# Design review: a minibinder for a Blastopirellula carboxypeptidase regulatory-like domain

The binder covered a surface made mostly of β-strands, where serines and charged side chains lay alongside exposed hydrophobic ones, with loops and a short helix at the margins. That surface belongs to a carboxypeptidase regulatory-like domain-containing protein from Blastopirellula. All structures and binding changes described here were computed from predicted interfaces, and none was measured.

Target sequence: MKTRKAVGLGLVALLIGTLGCTAERRLPDRIDVTGKVTLGGEPLPAGSISFSSEKDIADGMVASADIKDGQYAAKVPLGEKKVVIHSIIQTSDPAHEFMDLIPVQYNKKSTLTADVSVGNSEFDFHLTK

Starting binder, 77 residues: DVQELLEALDNNDKKGARRAARRIKEELEAAGPDDYYDYDDALKYIYYVLYMLRDDYDDLYYAKIYAYRYAELAASQ

Backbone model:
Amino acid sequence: MKTRKAVGLGLVALLIGTLGCTAERRLPDRIDVTGKVTLGGEPLPAGSISFSSEKDIADGMVASADIKDGQYAAKVPLGEKKVVIHSIIQTSDPAHEFMDLIPVQYNKKSTLTADVSVGNSEFDFHLTK
Amino acid sequence: DVQELLEALDNNDKKGARRAARRIKEELEAAGPDDYYDYDDALKYIYYVLYMLRDDYDDLYYAKIYAYRYAELAASQ
Repeated sequence: MKTRKAVGLGLVALLIGTLGCTAERRLPDRIDVTGKVTLGGEPLPAGSISFSSEKDIADGMVASADIKDGQYAAKVPLGEKKVVIHSIIQTSDPAHEFMDLIPVQYNKKSTLTADVSVGNSEFDFHLTK
Repeated sequence: DVQELLEALDNNDKKGARRAARRIKEELEAAGPDDYYDYDDALKYIYYVLYMLRDDYDDLYYAKIYAYRYAELAASQ
């Protein structure tokens, strides 16, 4: 009597196969986002750029990156983001220890946006003084 | 000190956050660039936090963003 059929192997393979199928999702959690930033027509030498949504804030997933020589690279969650740009310097004036070189319309009052998706991951920002 | 800053920001305790950020700034300056890798970036993020916490600016939302950037850097030491 040959009772050592592959019935158990078939069952195990089925379970393994179903786990593999559920892991085939193609949407990454974050993608590489790059771009250029200018202020008054000149590359912004140094600063910070941030990409956020209400969900990102709640989840602690807000993306930020340094701006260096008018360029940035960040790993940003997919979706529509509010964009905020700062360039804060320390000053020698004790009454104004810090100042932001970026106007408030691009940070505290920002309407800058980026719709981050696999096919749309480069965003340039040309800021006016 | 990092945890004190983050907890104060999570509790919307602006004065507590400012005290913690000032203490971090003093500690970084006392250590100096020779005793702290990425010193310039660490100090810069603390400048951003303190700017956001000014009474005449008061942006706790972005204070948290820059505090998380600092915390990430500090954790990598």

The binder made most of its contacts through helices 3 and 4 and the loop between them. Each round made a substitution in the best binder so far, the parent sequence, and was judged against it.

## Round 1: Tyr47Trp

Binder Tyr47, on helix 3, lay against the target's Gln90 and Phe98 and hydrogen-bonded to Gln90. With Tyr47Trp, predicted binding was comparable. The indole kept these contacts and reached target Ile89, while binder Tyr48 gained a hydrogen bond to the backbone of target His86. The larger ring apparently fitted without adding much, and the parent sequence stayed.

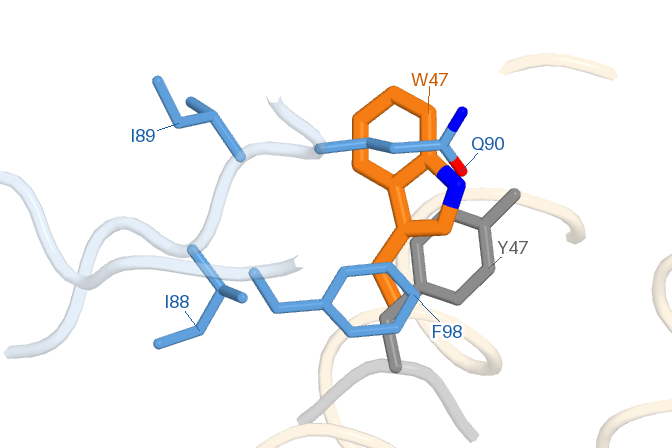
Tyr47Trp beside target Ile89, Gln90 and Phe98, with the old side chain in gray, the new one in orange and target residues in blue. Throughout, dashed lines are the polar contacts of just the one model drawn; only those that persist from model to model count as bonds in the text.

## Round 2: Tyr48Glu

Binder Tyr48, on helix 3, covered the target's Ser48, His86 and Ile88 and hydrogen-bonded to the Ile88 backbone. Tyr48Glu improved modelled binding and was carried forward.

Glutamate still touched Ile88 and now hydrogen-bonded to Ser48. Binder Lys44 gained hydrogen bonds to target Ser48 and the Gly47 backbone, and binder Lys25 to target Gln90, although binder Tyr66 lost its bond to Ser48. A smaller, acidic side chain probably let a better polar network form around the serine.

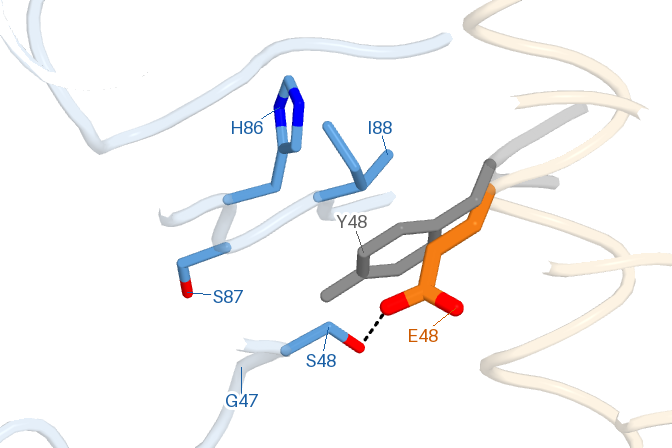
Tyr48Glu with target Gly47, Ser48, His86 and Ile88.

## Round 3: Tyr57Phe

Binder Tyr57, in the loop after helix 3, rested on the target's Lys108. Once the binder carried Tyr57Phe, its predicted affinity held steady. Phenylalanine lay on the same lysine, and binder Lys44 settled against target Gly47. The hydroxyl seemed dispensable, but removing it brought no gain, so tyrosine remained.

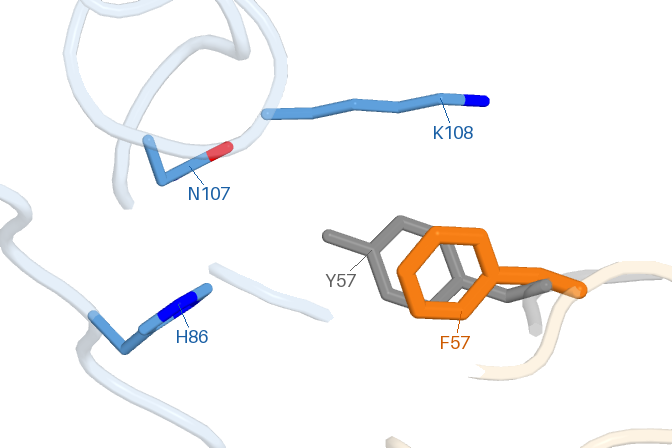
Tyr57Phe near target Asn107 and Lys108.

## Round 4: Tyr51Gln

Binder Tyr51, on helix 3, sat against the target's Ile88, Phe98, Met99 and Asp100. I'd call Tyr51Gln a heavy loss for predicted binding, and it was dropped.

Glutamine reached only Ile88. Hydrogen bonds shifted elsewhere too: binder Lys25 and Tyr62 lost theirs to target Gln90 and Ser50, while binder Tyr47 and the Asp56 backbone gained bonds to target Gln90 and Lys108. A flexible polar amide probably could not cover this largely hydrophobic patch as a ring did.

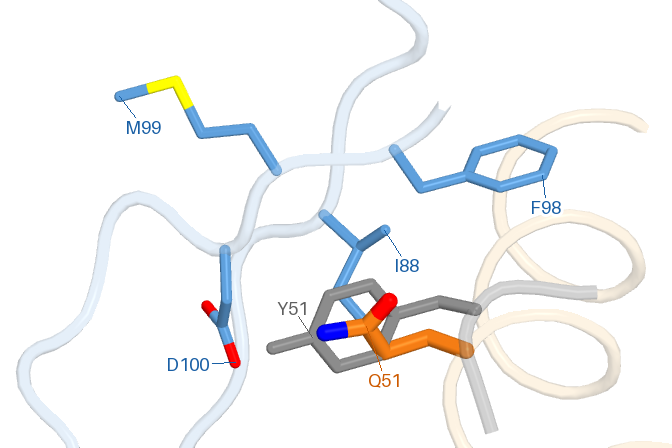
Tyr51Gln with target Ile88, Phe98, Met99 and Asp100.

## Round 5: Glu48Arg

Binder Glu48 hydrogen-bonded to the target's Ser48 and touched Ile88. With Glu48Arg, binding was expected to be far poorer, and glutamate stayed. No reliable bound arrangement emerged, leaving no contacts to inspect. One plausible cause was that a long, positive side chain next to binder Lys44 disrupted the network around target Ser48.

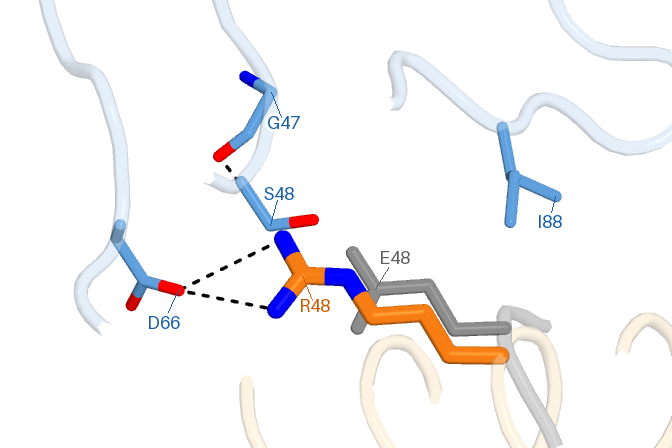
Glu48Arg near target Gly47, Ser48, Asp66 and Ile88.

## Round 6: Tyr45Trp

Binder Tyr45, on helix 3, touched and hydrogen-bonded to the target's Asp66. The computed consequence of Tyr45Trp was much worse binding, so it was discarded.

Tryptophan kept a bond to Asp66 and spread onto target Ser48 and Ala65. Binder Lys44 now lay against target Gly47 and Asp66 but lost its hydrogen bonds to Gly47 and Ser48, and binder Tyr57 left target Lys108. The bulkier ring probably crowded the polar network.

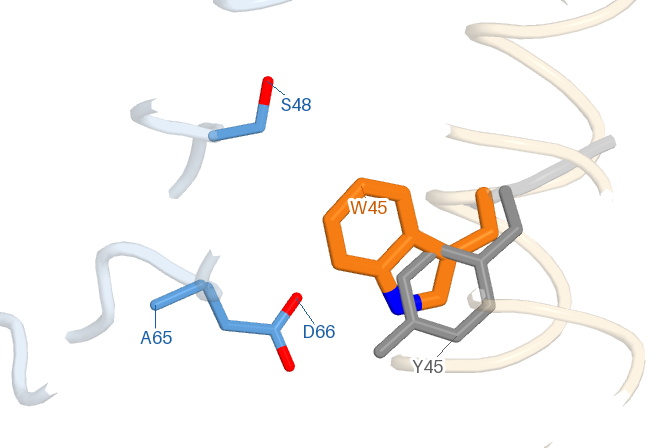
Tyr45Trp with target Ser48, Ala65 and Asp66.

## Round 7: Glu72Lys

Binder Glu72, on helix 4, had no lasting contact with the target. When the binder carried Glu72Lys, predicted affinity stayed about level. Lysine found no stable partner either, which probably explained why reversing the charge mattered so little. The parent sequence was kept.

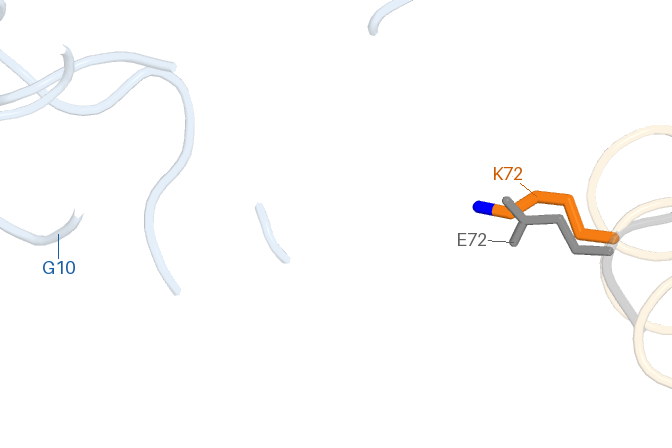
Glu72Lys shown with target Gly10.

## Round 8: Tyr51Phe

Tyr51Phe removed the hydroxyl from the binder ring that lay on the target's Ile88, Phe98, Met99 and Asp100. I'd call it a winner for predicted binding, and it joined Glu48 in the parent sequence.

Phenylalanine touched the same residues, and binder Lys44 moved against target Gly47. The contacts alone hardly explained the gain. Given the glutamine result, the patch probably wanted a ring, and preferred one with no polar group to strip of water.

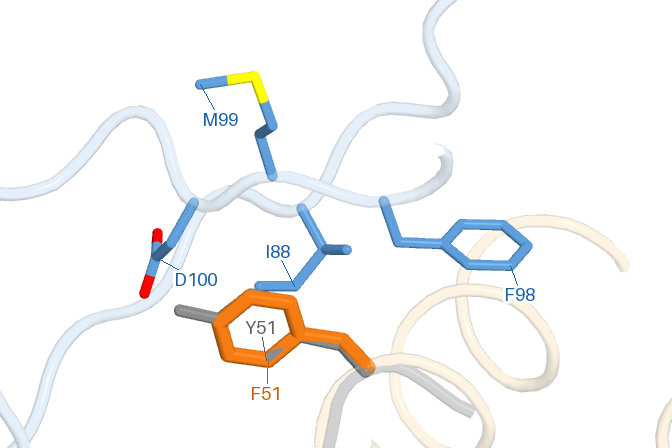
Tyr51Phe with target Ile88, Phe98, Met99 and Asp100.

## Round 9: Glu48Lys

Binder Glu48 still bonded to the target's Ser48 and lay against Ile88. With Glu48Lys, modelled binding was far poorer, and the substitution was rejected. As with arginine, the complex could not be placed with confidence. Since neutral tyrosine had been accommodated and glutamate preferred, positive charge was the likeliest problem.

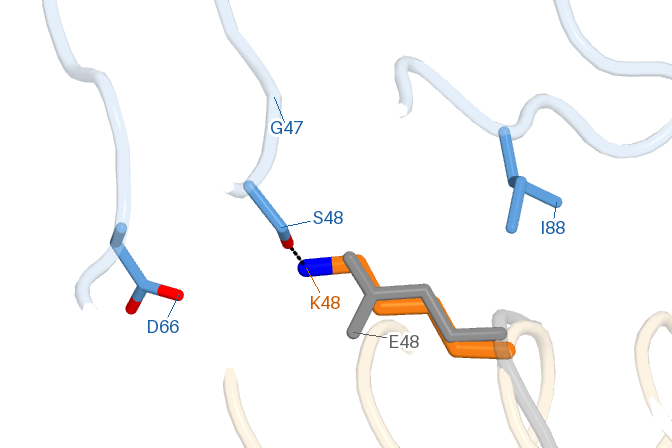
Glu48Lys near target Gly47, Ser48, Asp66 and Ile88.

## Round 10: Arg54Lys

Binder Arg54, in the loop after helix 3, hydrogen-bonded to the backbone of the target's Phe98. Under Arg54Lys, predicted binding held. Lysine made the same bond, suggesting that nothing here required the guanidinium group. The parent sequence retained arginine.

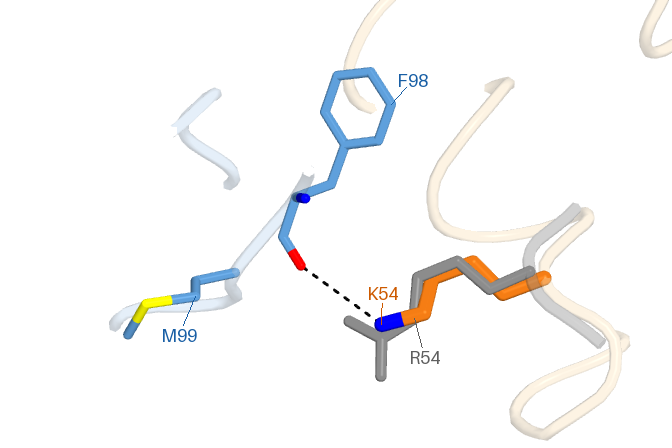
Arg54Lys beside target Phe98 and Met99.

## Round 11: Tyr66His

Binder Tyr66, on helix 4, lay against the target's Ser48. With the binder carrying Tyr66His, computed affinity fell, so tyrosine stayed. Histidine only grazed target Ser48 and Ser64, and binder Lys44 lost its hydrogen bond to Ser48. The smaller ring probably left this part of the interface underfilled.

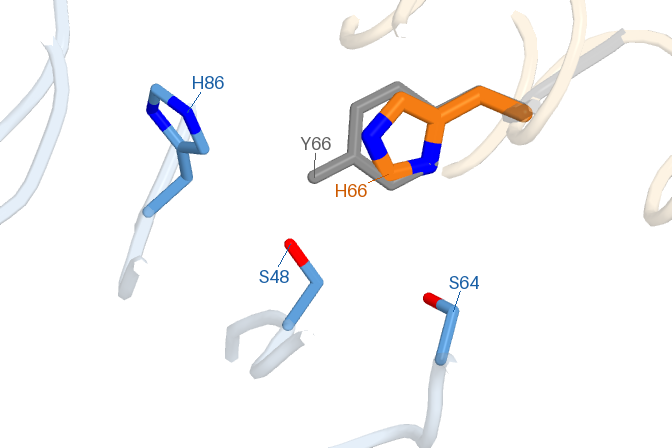
Tyr66His with target Ser48, Ser64 and His86.

## Round 12: Phe51Ile

Binder Phe51 covered the target's Ile88, Phe98, Met99 and Asp100. I'd call Phe51Ile a severe setback for predicted binding, and it was not kept. The prediction gave no dependable binding geometry. Hydrophobicity alone seemed insufficient: a short, branched side chain presumably lacked the reach and flat face that tyrosine and phenylalanine shared.

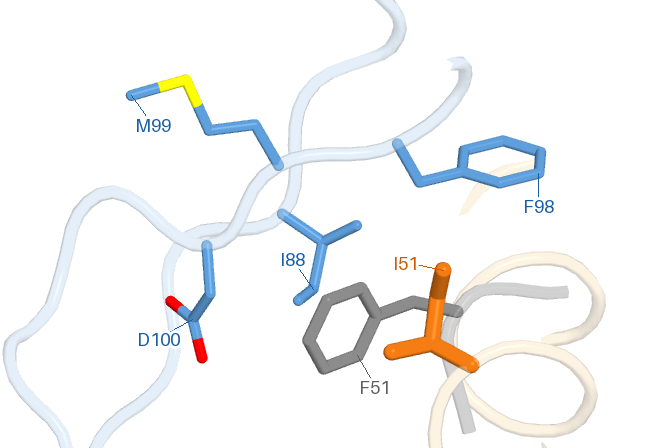
Phe51Ile near target Ile88, Phe98, Met99 and Asp100.

## Round 13: Arg54Ile

Arg54Ile replaced the binder side chain that bonded to the backbone of the target's Phe98 with a nonpolar one. Expected binding was comparable, and the parent sequence stood. Isoleucine made no hydrogen bond and only brushed Phe98. That bond therefore seemed to be worth little, perhaps because water could replace it.

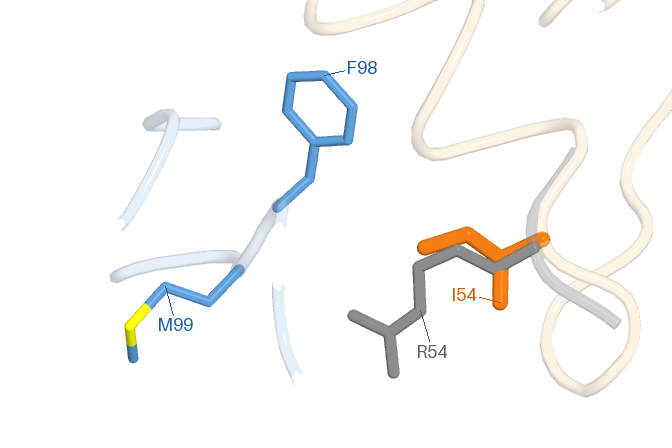
Arg54Ile beside target Phe98 and Met99.

## Round 14: Tyr47Ile

In the parent sequence at this stage, binder Tyr47 rested on the target's Gln90 and Phe98. Tyr47Ile left modelled binding about where it was and was not adopted. Isoleucine kept Phe98 and traded Gln90 for target Ile88. With tryptophan also tolerated, the position appeared to accept nonpolar surface of quite different shapes.

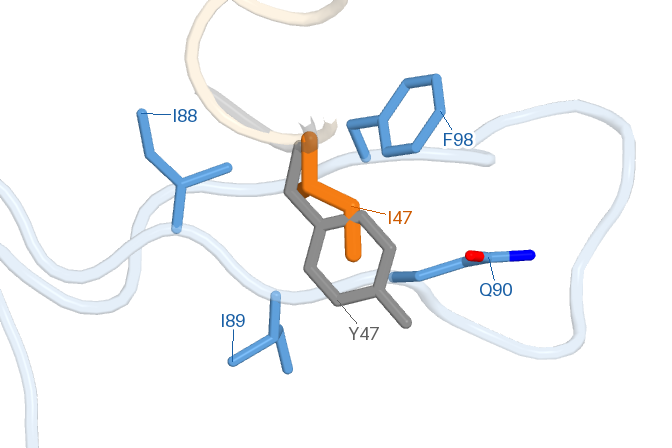
Tyr47Ile with target Ile88, Gln90 and Phe98.

## Round 15: Arg22Trp

Binder Arg22, on helix 2, formed a salt bridge with the target's Glu97. When the binder carried Arg22Trp, predicted affinity dropped, and arginine was retained. Tryptophan lay on target Glu97 and Phe98, while binder Tyr47 replaced Lys25 as the hydrogen-bond partner of target Gln90. The added packing apparently did not repay the lost charge pair.

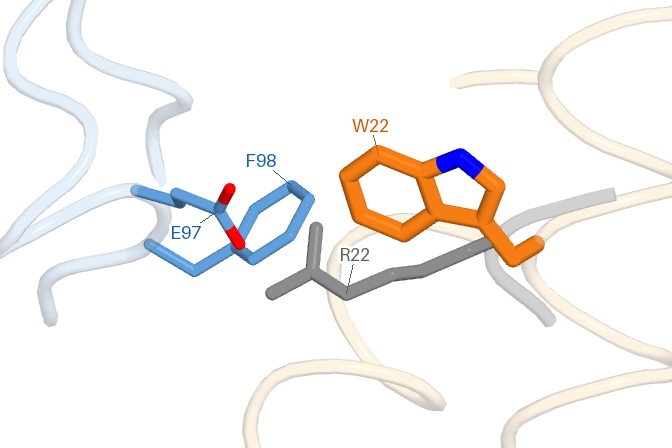
Arg22Trp with target Glu97 and Phe98.

## Round 16: Lys44Leu

Binder Lys44, on helix 3, touched the target's Gly47 and Asp66, hydrogen-bonded to Ser48 and the Gly47 backbone, and formed a salt bridge with Asp66. I'd call Lys44Leu a loser for predicted binding, and it was set aside. Leucine kept only the packing on Gly47, although binder Tyr47 gained contact with target Ile88. Losing the amino group that tied these polar partners together was the likely cost.

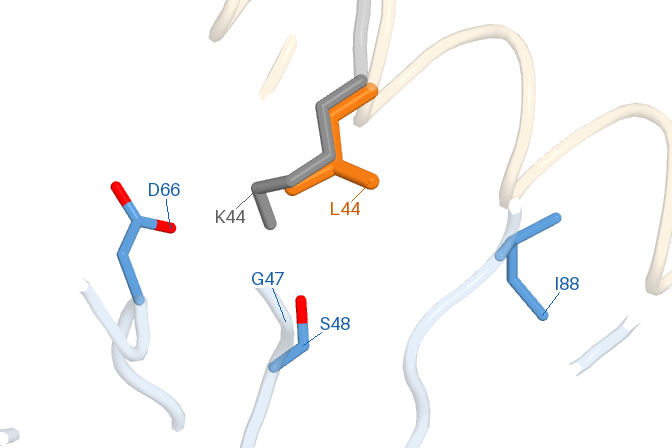
Lys44Leu with target Gly47, Ser48 and Asp66.

## Round 17: Tyr61Phe

Binder Tyr61, on helix 4, lay against the target's Ile57 and Val62. With Tyr61Phe, binding was predicted to be better, and this became the parent sequence.

Phenylalanine touched only Ile57, but binder Tyr62 now packed against target His86 and binder Tyr66 hydrogen-bonded to it. Binder Tyr47 took over from Lys25 in bonding to target Gln90. Removing a hydroxyl beside aliphatic residues may have let helix 4 seat better.

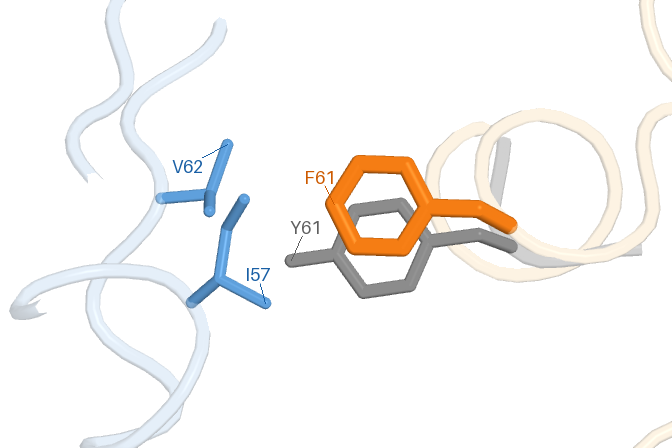
Tyr61Phe with target Ile57 and Val62.

## The best design and what the target wants

The best design carried Tyr48Glu + Tyr51Phe + Tyr61Phe. Its interface was modelled with confidence, and its predicted binding was far better than that of the starting binder.

Final binder: DVQELLEALDNNDKKGARRAARRIKEELEAAGPDDYYDYDDALKYIYEVLFMLRDDYDDLFYAKIYAYRYAELAASQ

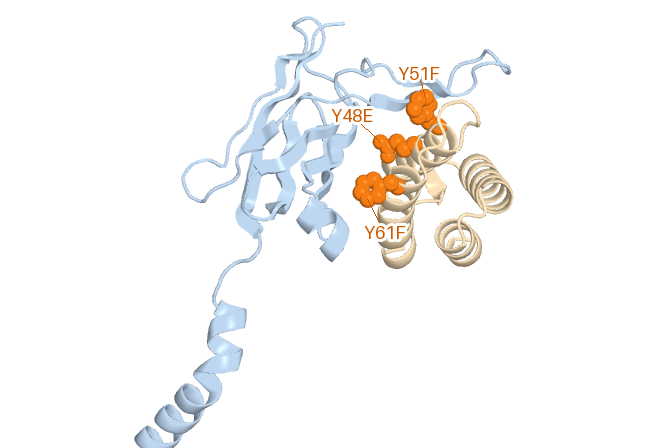
The final complex, with the target in pale blue, the binder in pale orange and side chains that differ from the start as orange spheres.

The predictions favored an aromatic ring at binder position 51, covering the target's Ile88, Phe98, Met99 and Asp100. Phenylalanine did best, while glutamine and isoleucine were very costly. Phenylalanine also beat tyrosine at binder position 61, against target Ile57.

Around the target's Gly47, Ser48 and Asp66, the predictions favored a closely fitted polar network of binder Lys44, Tyr45 and Glu48, flanked by Tyr66. The most damaging changes there were a positive charge at 48 and tryptophan at 45, with smaller losses from leucine at 44 and histidine at 66. Binder Arg22 was also worth keeping opposite target Glu97.

Binder positions 47, 54, 57 and 72 tolerated the substitutions tried without gaining from them. Binder Met52, Tyr62, Ile65 and Arg69 contacted the target but were never varied, so their preferences remained unknown. Overall, the predictions favored nonpolar rings on the hydrophobic patches and matched charges on the polar ones, and argued against adding bulk at the expense of existing hydrogen bonds or salt bridges.